# Reading a Minibinder Interface on MutT, Edit by Edit

The target is the DNA mismatch repair protein MutT from *Streptomyces*, and the binder is a 75-residue minibinder.

Target sequence: MEFDGAGKWLASAGQGRSEPLAAEVWVFDEDLARVLLVHHRWRGWVPPGGRVELGETPREGARRELFEETGVEAELLPEPAAATVRSYHPEWSATLGLSFVAIVDAATPLAPESGQPAAWTHLDEDWAGYFPEDASRVRQHARWLESAR

Starting binder, the first template: MDEELIESATEGIMKFLKILDFDLPEEVVRAAIRSQLKRVSESEISLEIKNKGGGIRRLPIFINKEKNSISVLIQ

This is the structural model for those sequences.
Amino acid sequence: MEFDGAGKWLASAGQGRSEPLAAEVWVFDEDLARVLLVHHRWRGWVPPGGRVELGETPREGARRELFEETGVEAELLPEPAAATVRSYHPEWSATLGLSFVAIVDAATPLAPESGQPAAWTHLDEDWAGYFPEDASRVRQHARWLESAR
Amino acid sequence: MDEELIESATEGIMKFLKILDFDLPEEVVRAAIRSQLKRVSESEISLEIKNKGGGIRRLPIFINKEKNSISVLIQ
């Protein structure tokens, strides 16, 4: 059963019992043409993010991880772009993750963590990451945001 | 068509939509998931939710069977 773990995890999320929660930020430039990614040591290029710590909301965790991994301090849009249940390792339980959005100037200086590069990637290109559907999801959302302005 | 997978995914998405306070019929969700699984695993299928004020929201669904991943965009 390929979705059995994800389905069970999602079913418990409304009870506040799912663990760990994840949060990430889709950081677009002001032209909605590029997204800011970090290069995870074995997951490849992924949005900045990580586990939500005890005592913080997913939004607070996403902002913290964005700053820690890229040096960027930004306001997140009020509504998340996505909610996702996925296994971040074949042997791990599925995790509920929320993806938030920030829009920043592409000239904003970056201060990535040692050993984890940060880079702008054009949305018309796919990127090499553990979840190949991410490029499609992020691109589609950027196009939707563009059409809404 | 894997009917067990479809029902498991439908159940999961319905609970997720409930957490987000979206009111969407289960049969609509099931039909969307079945349509997604007939196409390439990353093809786009949207759920439409009518707001109580009459507006419509789109919730594209992405399923990656190889990574045991299911996600919903909030649009």

Every structure below, and every gain, loss or tie in binding, is a computed estimate and not a measurement.

## E4L, R57K and S69E

The first variant carries three replacements in the binder. E4, in helix 1, has no steady contact with the target. R57, in strand 2, forms a salt bridge with the target's E79. S69, in strand 3, hydrogen-bonds to the target's R86 and E133 and lies against R86.

This variant is expected to be a weaker binder, so the template is unchanged. None of the three new side chains can be placed reliably against the target. One plausible problem is S69E, which brings a negative charge towards E133, although R86 is also close by. The three edits came together, so the loss cannot be assigned to any one of them.

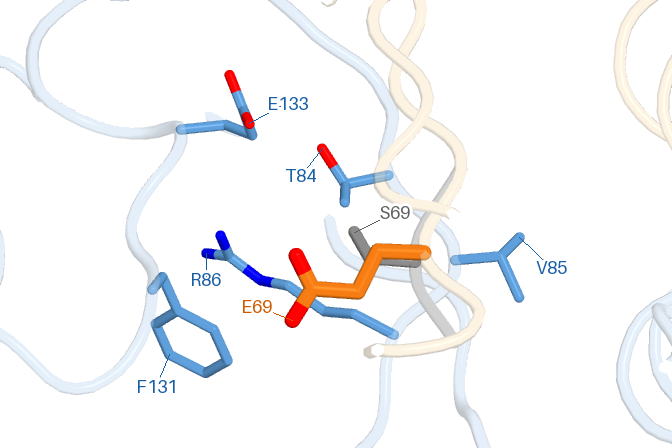
Close-up of S69E, with the old side chain in gray, the new one in orange and the target's T84, V85, R86, F131 and E133 in blue. In every panel, a dashed line is a polar contact in that particular model; the text goes by what most predictions agree on, which may be fewer bonds.

## K65L

K65 sits in a binder loop and makes no lasting contact with the target. The replacement exchanges a charged side chain for a hydrophobic one.

The variant is expected to bind about as well as the template, which stays in place. L65 now rests against the target's F3, a natural partner for a greasy side chain. The whole pose also shifts, and the binder's F16 gains contact with T84, V85 and L96. These additions bring no predicted benefit, and the contacts do not show why.

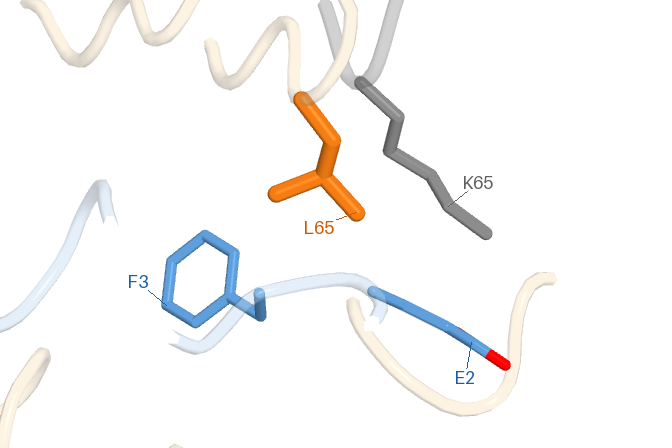
Close-up of K65L beside the target's E2 and F3.

## I13G

I13 lies in helix 1 and has no steady target contact. Glycine removes its side chain entirely.

The prediction is a weaker binder, and the template is kept. The model no longer finds a dependable position for the binder on the target. Since I13 was not touching MutT, lost contact at this position cannot explain the result. The missing hydrophobic bulk may matter inside the binder itself, but that is an inference.

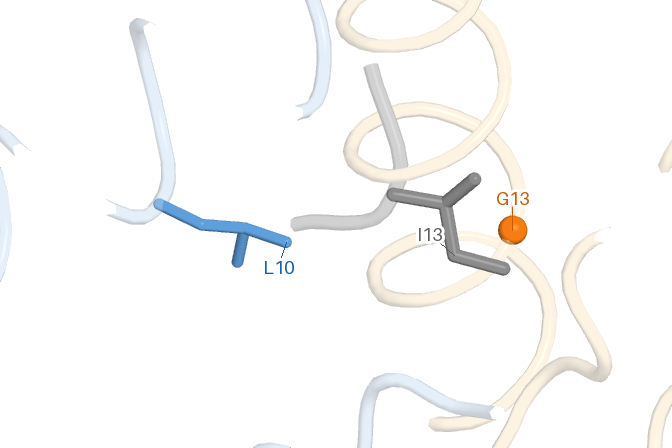
Close-up of I13G, with the target's L10 drawn.

## L5R, K67I and L73V

L5, in helix 1, touches nothing steadily. K67, in a loop, lies along the target's Y130 and F131. L73, in strand 3, sits against the target's W26 and Q140.

This variant is expected to be a much weaker binder, and the template does not change. No trustworthy arrangement emerges for any of the new residues. The edits remove a positive charge at 67, add one at 5 and trim a hydrophobic side chain at 73. Any of these could contribute, and the variant cannot separate them.

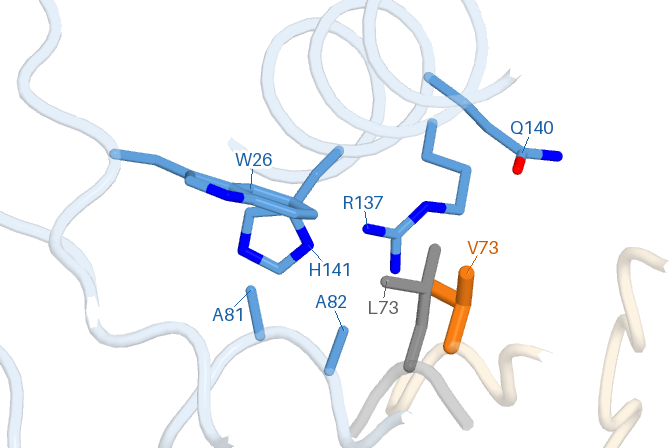
Close-up of L73V, with the target's W26, A81, A82, R137, Q140 and H141.

## L73F and Q75N

Here L73, still in contact with W26 and Q140, becomes phenylalanine. Q75, in the loop at the end of the chain, hydrogen-bonds to the target's H141 and rests on W144; it becomes asparagine.

Again the variant is expected to bind far more weakly, so the template stands. Its contacts with the target cannot be modelled with confidence. Phenylalanine is bulkier than leucine and may fit poorly, while asparagine is shorter than glutamine. With both changed at once, the cause remains open.

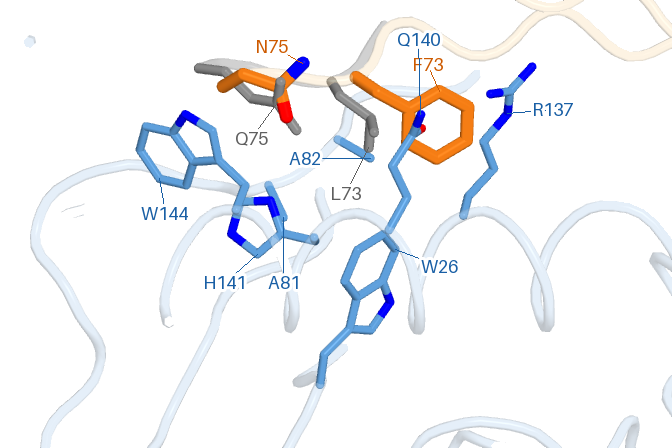
Close-up of L73F and Q75N, with the target's W26, A81, A82, R137, Q140, H141 and W144.

## N68H and I74Y

N68, in strand 3, only grazes the target's V85, R86 and S87. I74, in the loop after that strand, covers E79, P80, A81 and A82, and its backbone hydrogen-bonds with the backbone of A81.

The pair is expected to make a weaker binder, and the template remains as it was. Neither new residue settles into a position that can be trusted. Tyrosine is larger and more polar than isoleucine, which may not suit the surface around P80 and the two alanines, but N68H could also be involved.

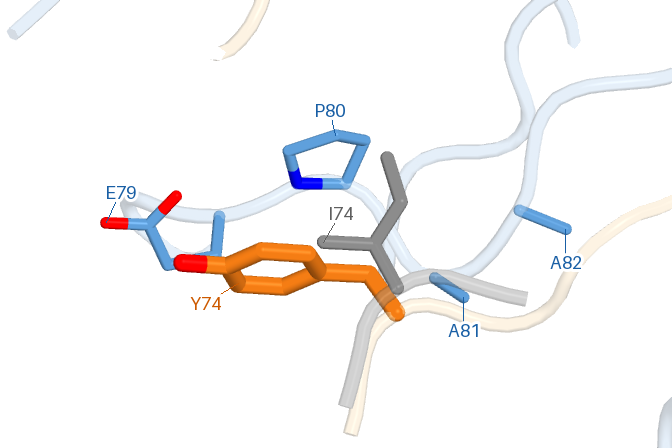
Close-up of I74Y, with the target's E79, P80, A81 and A82.

## Q75D

This variant changes only Q75, which hydrogen-bonds to the target's H141 and lies against W144. Aspartate is shorter and carries a negative charge.

It is expected to be a stronger binder than the template and becomes the new template. D75 keeps the hydrogen bond to H141 and the contact with W144, and now also lies against H141. The binder's P60 loses its contact with Q140. A likely reason for the gain is that a negative charge suits a histidine, which can carry a positive one. Aspartate is about the same size as asparagine, so the shorter length alone is unlikely to be what hurt the earlier L73F and Q75N pair.

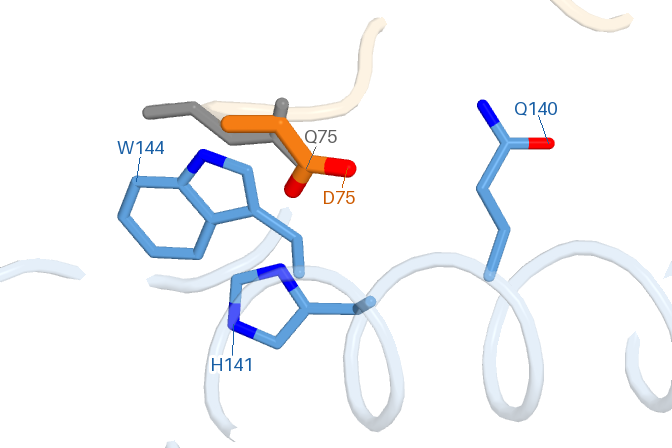
Close-up of Q75D, with the target's Q140, H141 and W144.

## L5F and L20M

Both replacements are in helix 1. L5 has no steady contact with the target, while L20 rests on the target's F3.

The prediction is a much stronger binder, and this variant becomes the template. F5 now reaches V85, R86 and A94. M20 touches M1, F3, E79 and P80. Elsewhere, K67 hydrogen-bonds to the backbone of Y130, and L73 meets H141. The larger aromatic ring at 5 probably helps by covering surface that leucine left bare, but M20 also gains contacts, so the two share the credit.

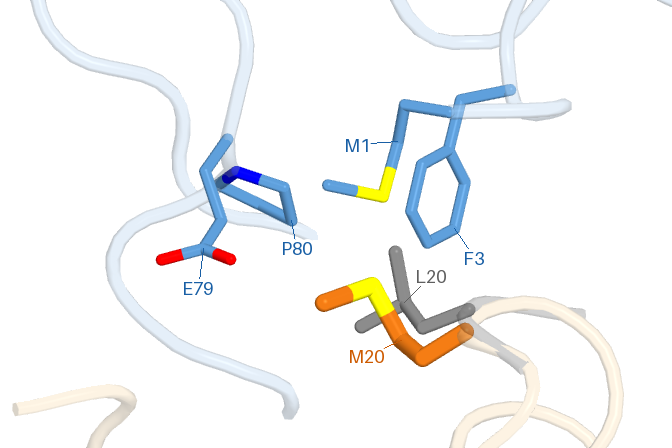
Close-up of L20M, with the target's M1, F3, E79 and P80.

## A9V

A9, in helix 1, sits against the target's V85. Valine is a modest enlargement and is equally hydrophobic.

Even so, the variant is expected to be a far weaker binder, and the template is retained. V9 has no steady target contact, and F5 loses V85, R86 and A94 together. The extra bulk probably leaves too little room for the helix to sit close to the target. Because this is the only edit, the loss can be traced to position 9.

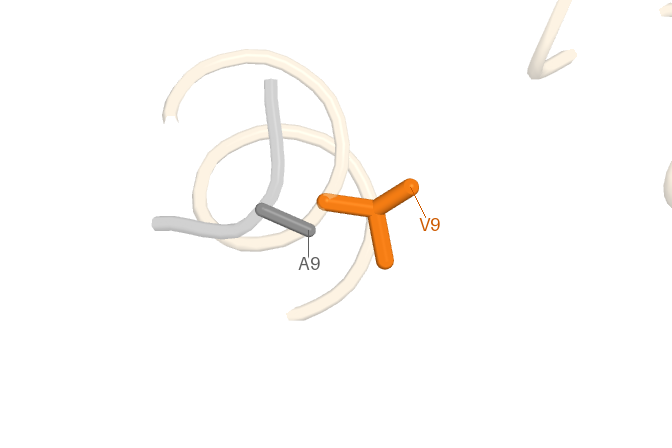
Close-up of A9V, with the old binder laid onto the new pose; no target residue is close enough to be drawn.

## S8E and E26K

S8, in helix 1, makes only slight contact with the target's R17, V85 and A94. E26, in helix 2, makes none that lasts.

Binding is expected to be about the same, so the template stays. E8 lies against A94 and hydrogen-bonds to its backbone, while K26 still touches nothing. F5 gains S87, and K15 gains W9 and a salt bridge with E19. Against that, F16 loses F3, M20 loses M1, and E44 loses a hydrogen bond to Q140. The gains and losses may roughly cancel.

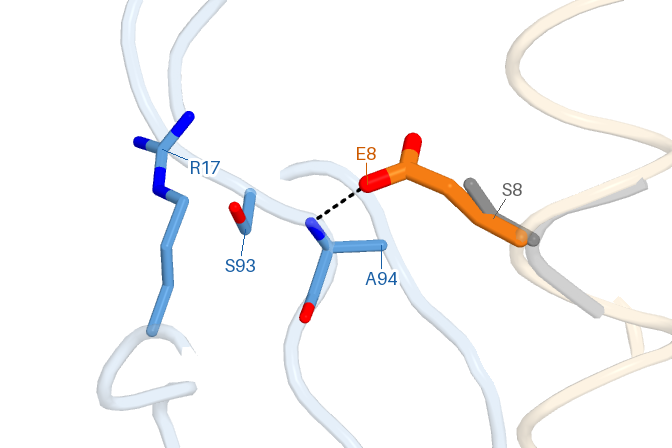
Close-up of S8E, with the target's R17, S93 and A94.

## I45S, G55S and F62W

I45, in a loop, and G55, in strand 2, have no steady target contacts. F62, also in strand 2, lies against the target's R137 in the current template.

No real change in binding is expected, and the template is kept. S45 and S55 remain clear of the target. W62 holds R137 and adds Q140, as its larger aromatic surface might allow, while M20 loses M1. The other two edits could be masking a benefit from tryptophan, but this variant cannot show it.

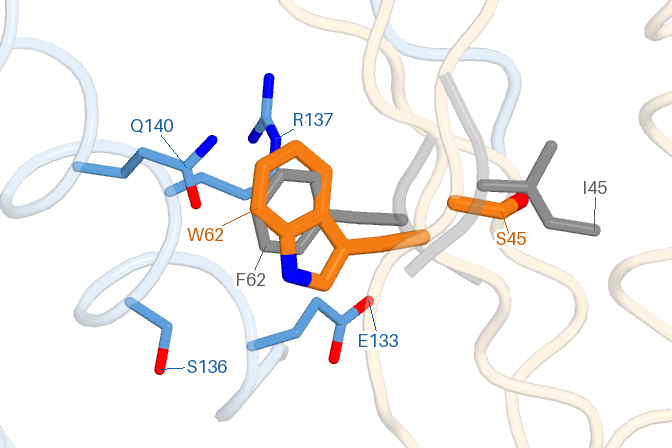
Close-up of F62W and I45S, with the target's E133, S136, R137 and Q140.

## A9V and D75Q

This variant puts valine at position 9, where A9 touches the target's V85, and returns position 75 to glutamine. D75 hydrogen-bonds to H141 and rests on W144.

It is expected to be a far weaker binder, leaving the template unchanged. Q75 keeps both of those contacts. V9 has none, and F5 again loses V85, R86 and A94. That matches A9V on its own, so added bulk at position 9 is the likelier main cause.

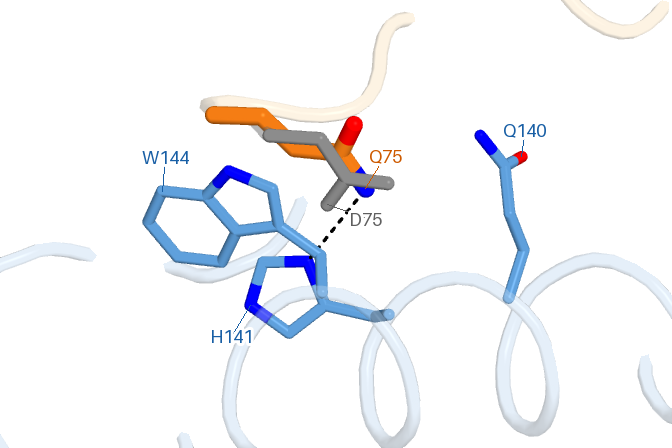
Close-up of D75Q, with the target's Q140, H141 and W144.

## V28D, F62W and I74L

V28, in helix 2, has no steady target contact. F62 lies against the target's R137. I74 covers E79, P80 and A81 and shares a backbone hydrogen bond with A81.

The variant is expected to be a stronger binder and becomes the template. D28 stays clear of the target. W62 now spans E133, S136, R137 and Q140. L74 keeps E79, P80 and the backbone bond, though its side chain leaves A81. D75 gains a hydrogen bond to Q140, while E44 loses one, L73 loses H141, and E42 comes near the like-charged E133. The broad aromatic surface of W62 is a plausible contributor, but the three edits are not separated.

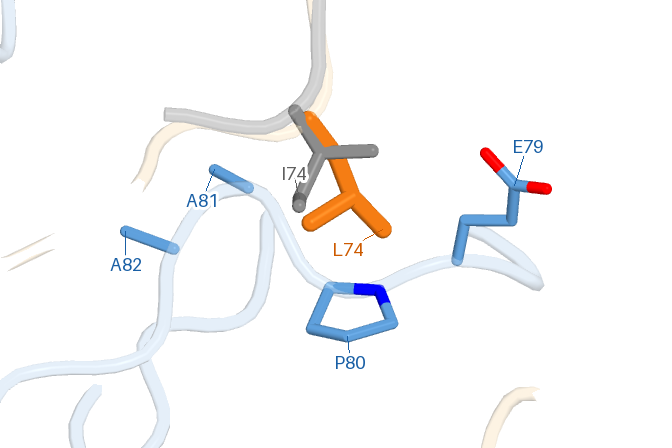
Close-up of I74L, with the target's E79, P80, A81 and A82.

## S8E and I19M

S8 still makes only faint contact with the target's V85 and A94. I19, in helix 1, nestles against F3 and W9.

This variant is expected to match the template, which is not replaced. E8 touches R17 and A94, its side chain hydrogen-bonds to the backbone of A94, and its own backbone hydrogen-bonds to S18. M19 keeps F3 and W9, as one flexible hydrophobic side chain substituting for another reasonably might.

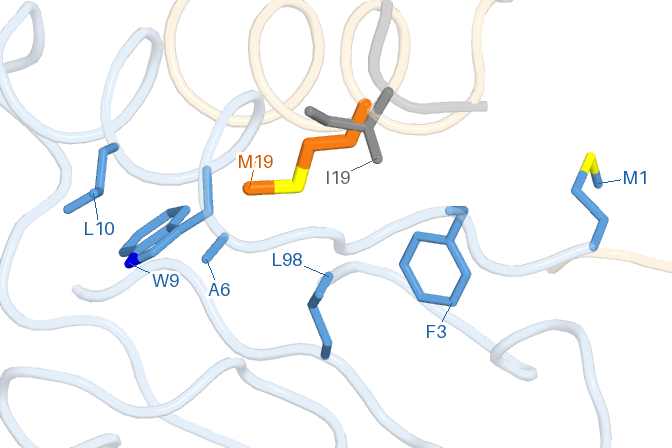
Close-up of I19M, with the target's M1, F3, A6, W9, L10 and L98.

## S8E

Now S8E stands alone, replacing a serine that scarcely meets the target's V85 and A94.

Once more binding is expected to be about the same, and the template carries on. E8 lies against A94 and hydrogen-bonds to its backbone. A new hydrogen bond at an exposed edge may bring little net gain, since a charged side chain must give up some water to form it.

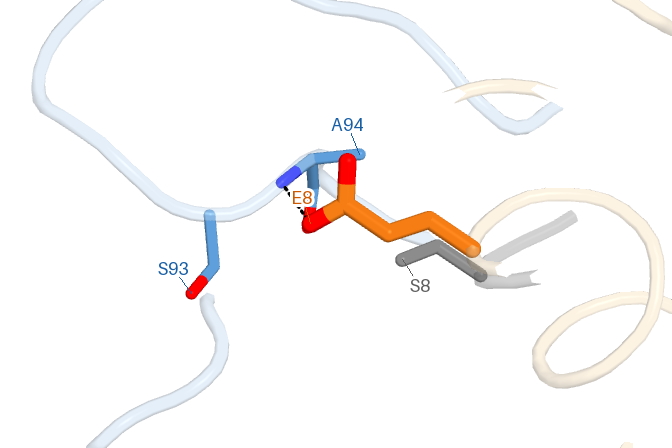
Close-up of S8E, with the target's S93 and A94.

## F16A, I19F and L73I

F16, in helix 1, fills a site lined by the target's F3, P80, A83 and L98. I19 touches F3 and W9, and L73 now touches R137 and Q140.

The variant is expected to be a much weaker binder, so the template holds. A16 reaches only L96. F19 contacts F3, D4, W9 and P58, while I73 keeps R137 but not Q140. M20 also loses E79, and W62 loses Q140. The lost hydrophobic bulk at 16 is a likely contributor, though not an isolated one.

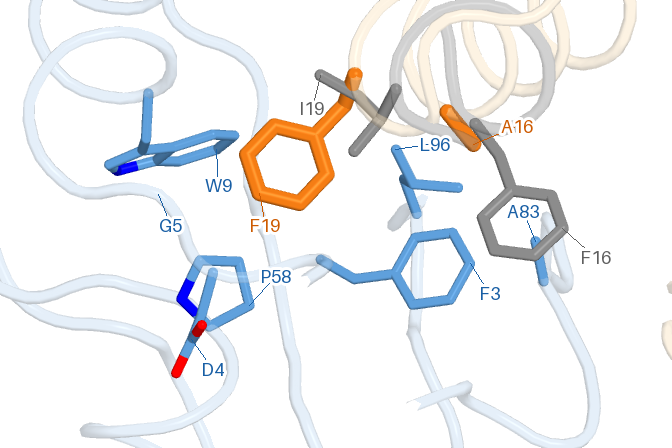
Close-up of I19F and F16A, with the target's F3, D4, G5, W9, P58, A83 and L96.

## E42R and R57S

E42, in a loop, sits near the target's E133, a pairing of like charges. R57 forms the salt bridge with E79.

Much weaker binding is expected, and the template remains. R42 does not reach E133 or any other steady partner, and S57 touches nothing. F5 also loses V85, R86 and A94. Losing the charge pair with E79 probably hurts, but the contribution of E42R is unknown.

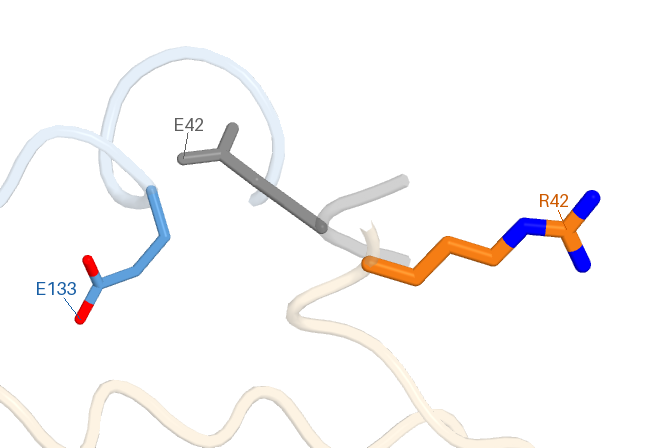
Close-up of E42R, with the target's E133.

## F5L, K18A and L73G

F5 covers the target's V85, R86, S87 and A94. K18, in helix 1, has no steady contact, and L73 touches R137 and Q140.

This variant, too, is expected to be a far weaker binder, and the template is not replaced. L5 loses every steady contact, A18 just brushes K8 of the target, and G73 only skims A81 and A82. A9 also loses V85. Both F5L and L73G remove hydrophobic surface, which probably matters, but their shares cannot be divided.

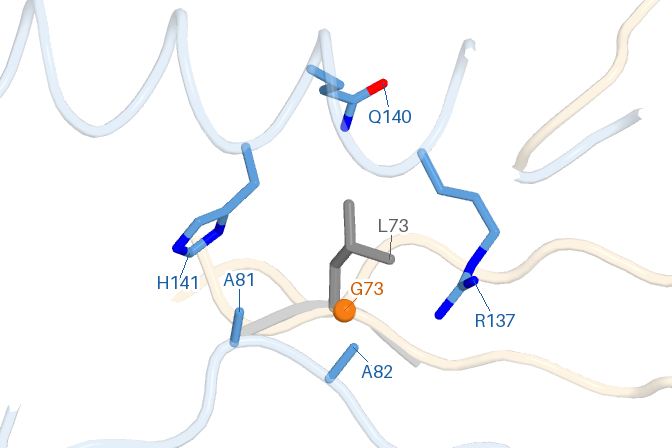
Close-up of L73G, with the target's A81, A82, R137, Q140 and H141.

## The best design

The overall best is the V28D, F62W and I74L variant, which also carries Q75D, L5F and L20M from earlier templates. It is expected to be a far stronger binder than the starting design.

Final binder: MDEEFIESATEGIMKFLKIMDFDLPEEDVRAAIRSQLKRVSESEISLEIKNKGGGIRRLPIWINKEKNSISVLLD

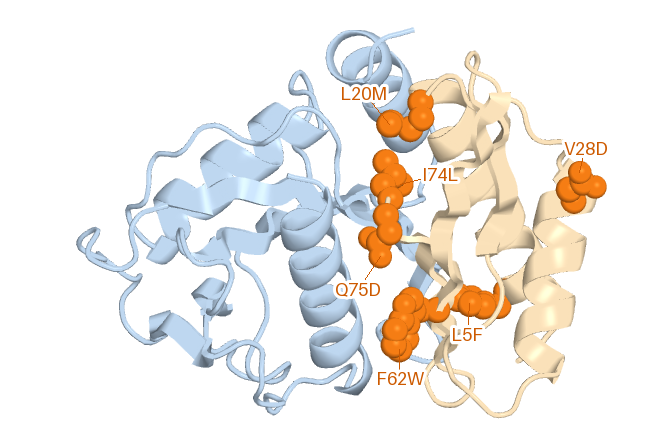
The whole final complex, with the target in pale blue, the binder in pale orange and the side chains that differ from the start as orange spheres.

## What this target wants from a binder

The predictions favor a hydrophobic face on helix 1. Position 5 favors phenylalanine against V85, R86, S87 and A94, and position 9 needs to stay small: valine there is the clearest single fault. Phenylalanine at 16 and methionine at 20 fill the area around F3 and P80, while position 19 appears to accept isoleucine or methionine.

Along the strands, arginine at 57 pairs with E79, and tryptophan at 62 offers broad contact around R137, though its benefit was never isolated. Leucine at 73 is the safest choice: valine, phenylalanine, isoleucine and glycine all appear in much weaker predicted binders, always beside other edits. Leucine is also favored at 74, with similar doubt. Aspartate at 75 suits H141, and this gain was seen alone.

Position 8 tolerates glutamate without predicted benefit. The predictions advise against crowding position 9, stripping hydrophobic bulk from helix 1, or giving up the charge at 57. They also show that an added contact does not by itself promise stronger binding.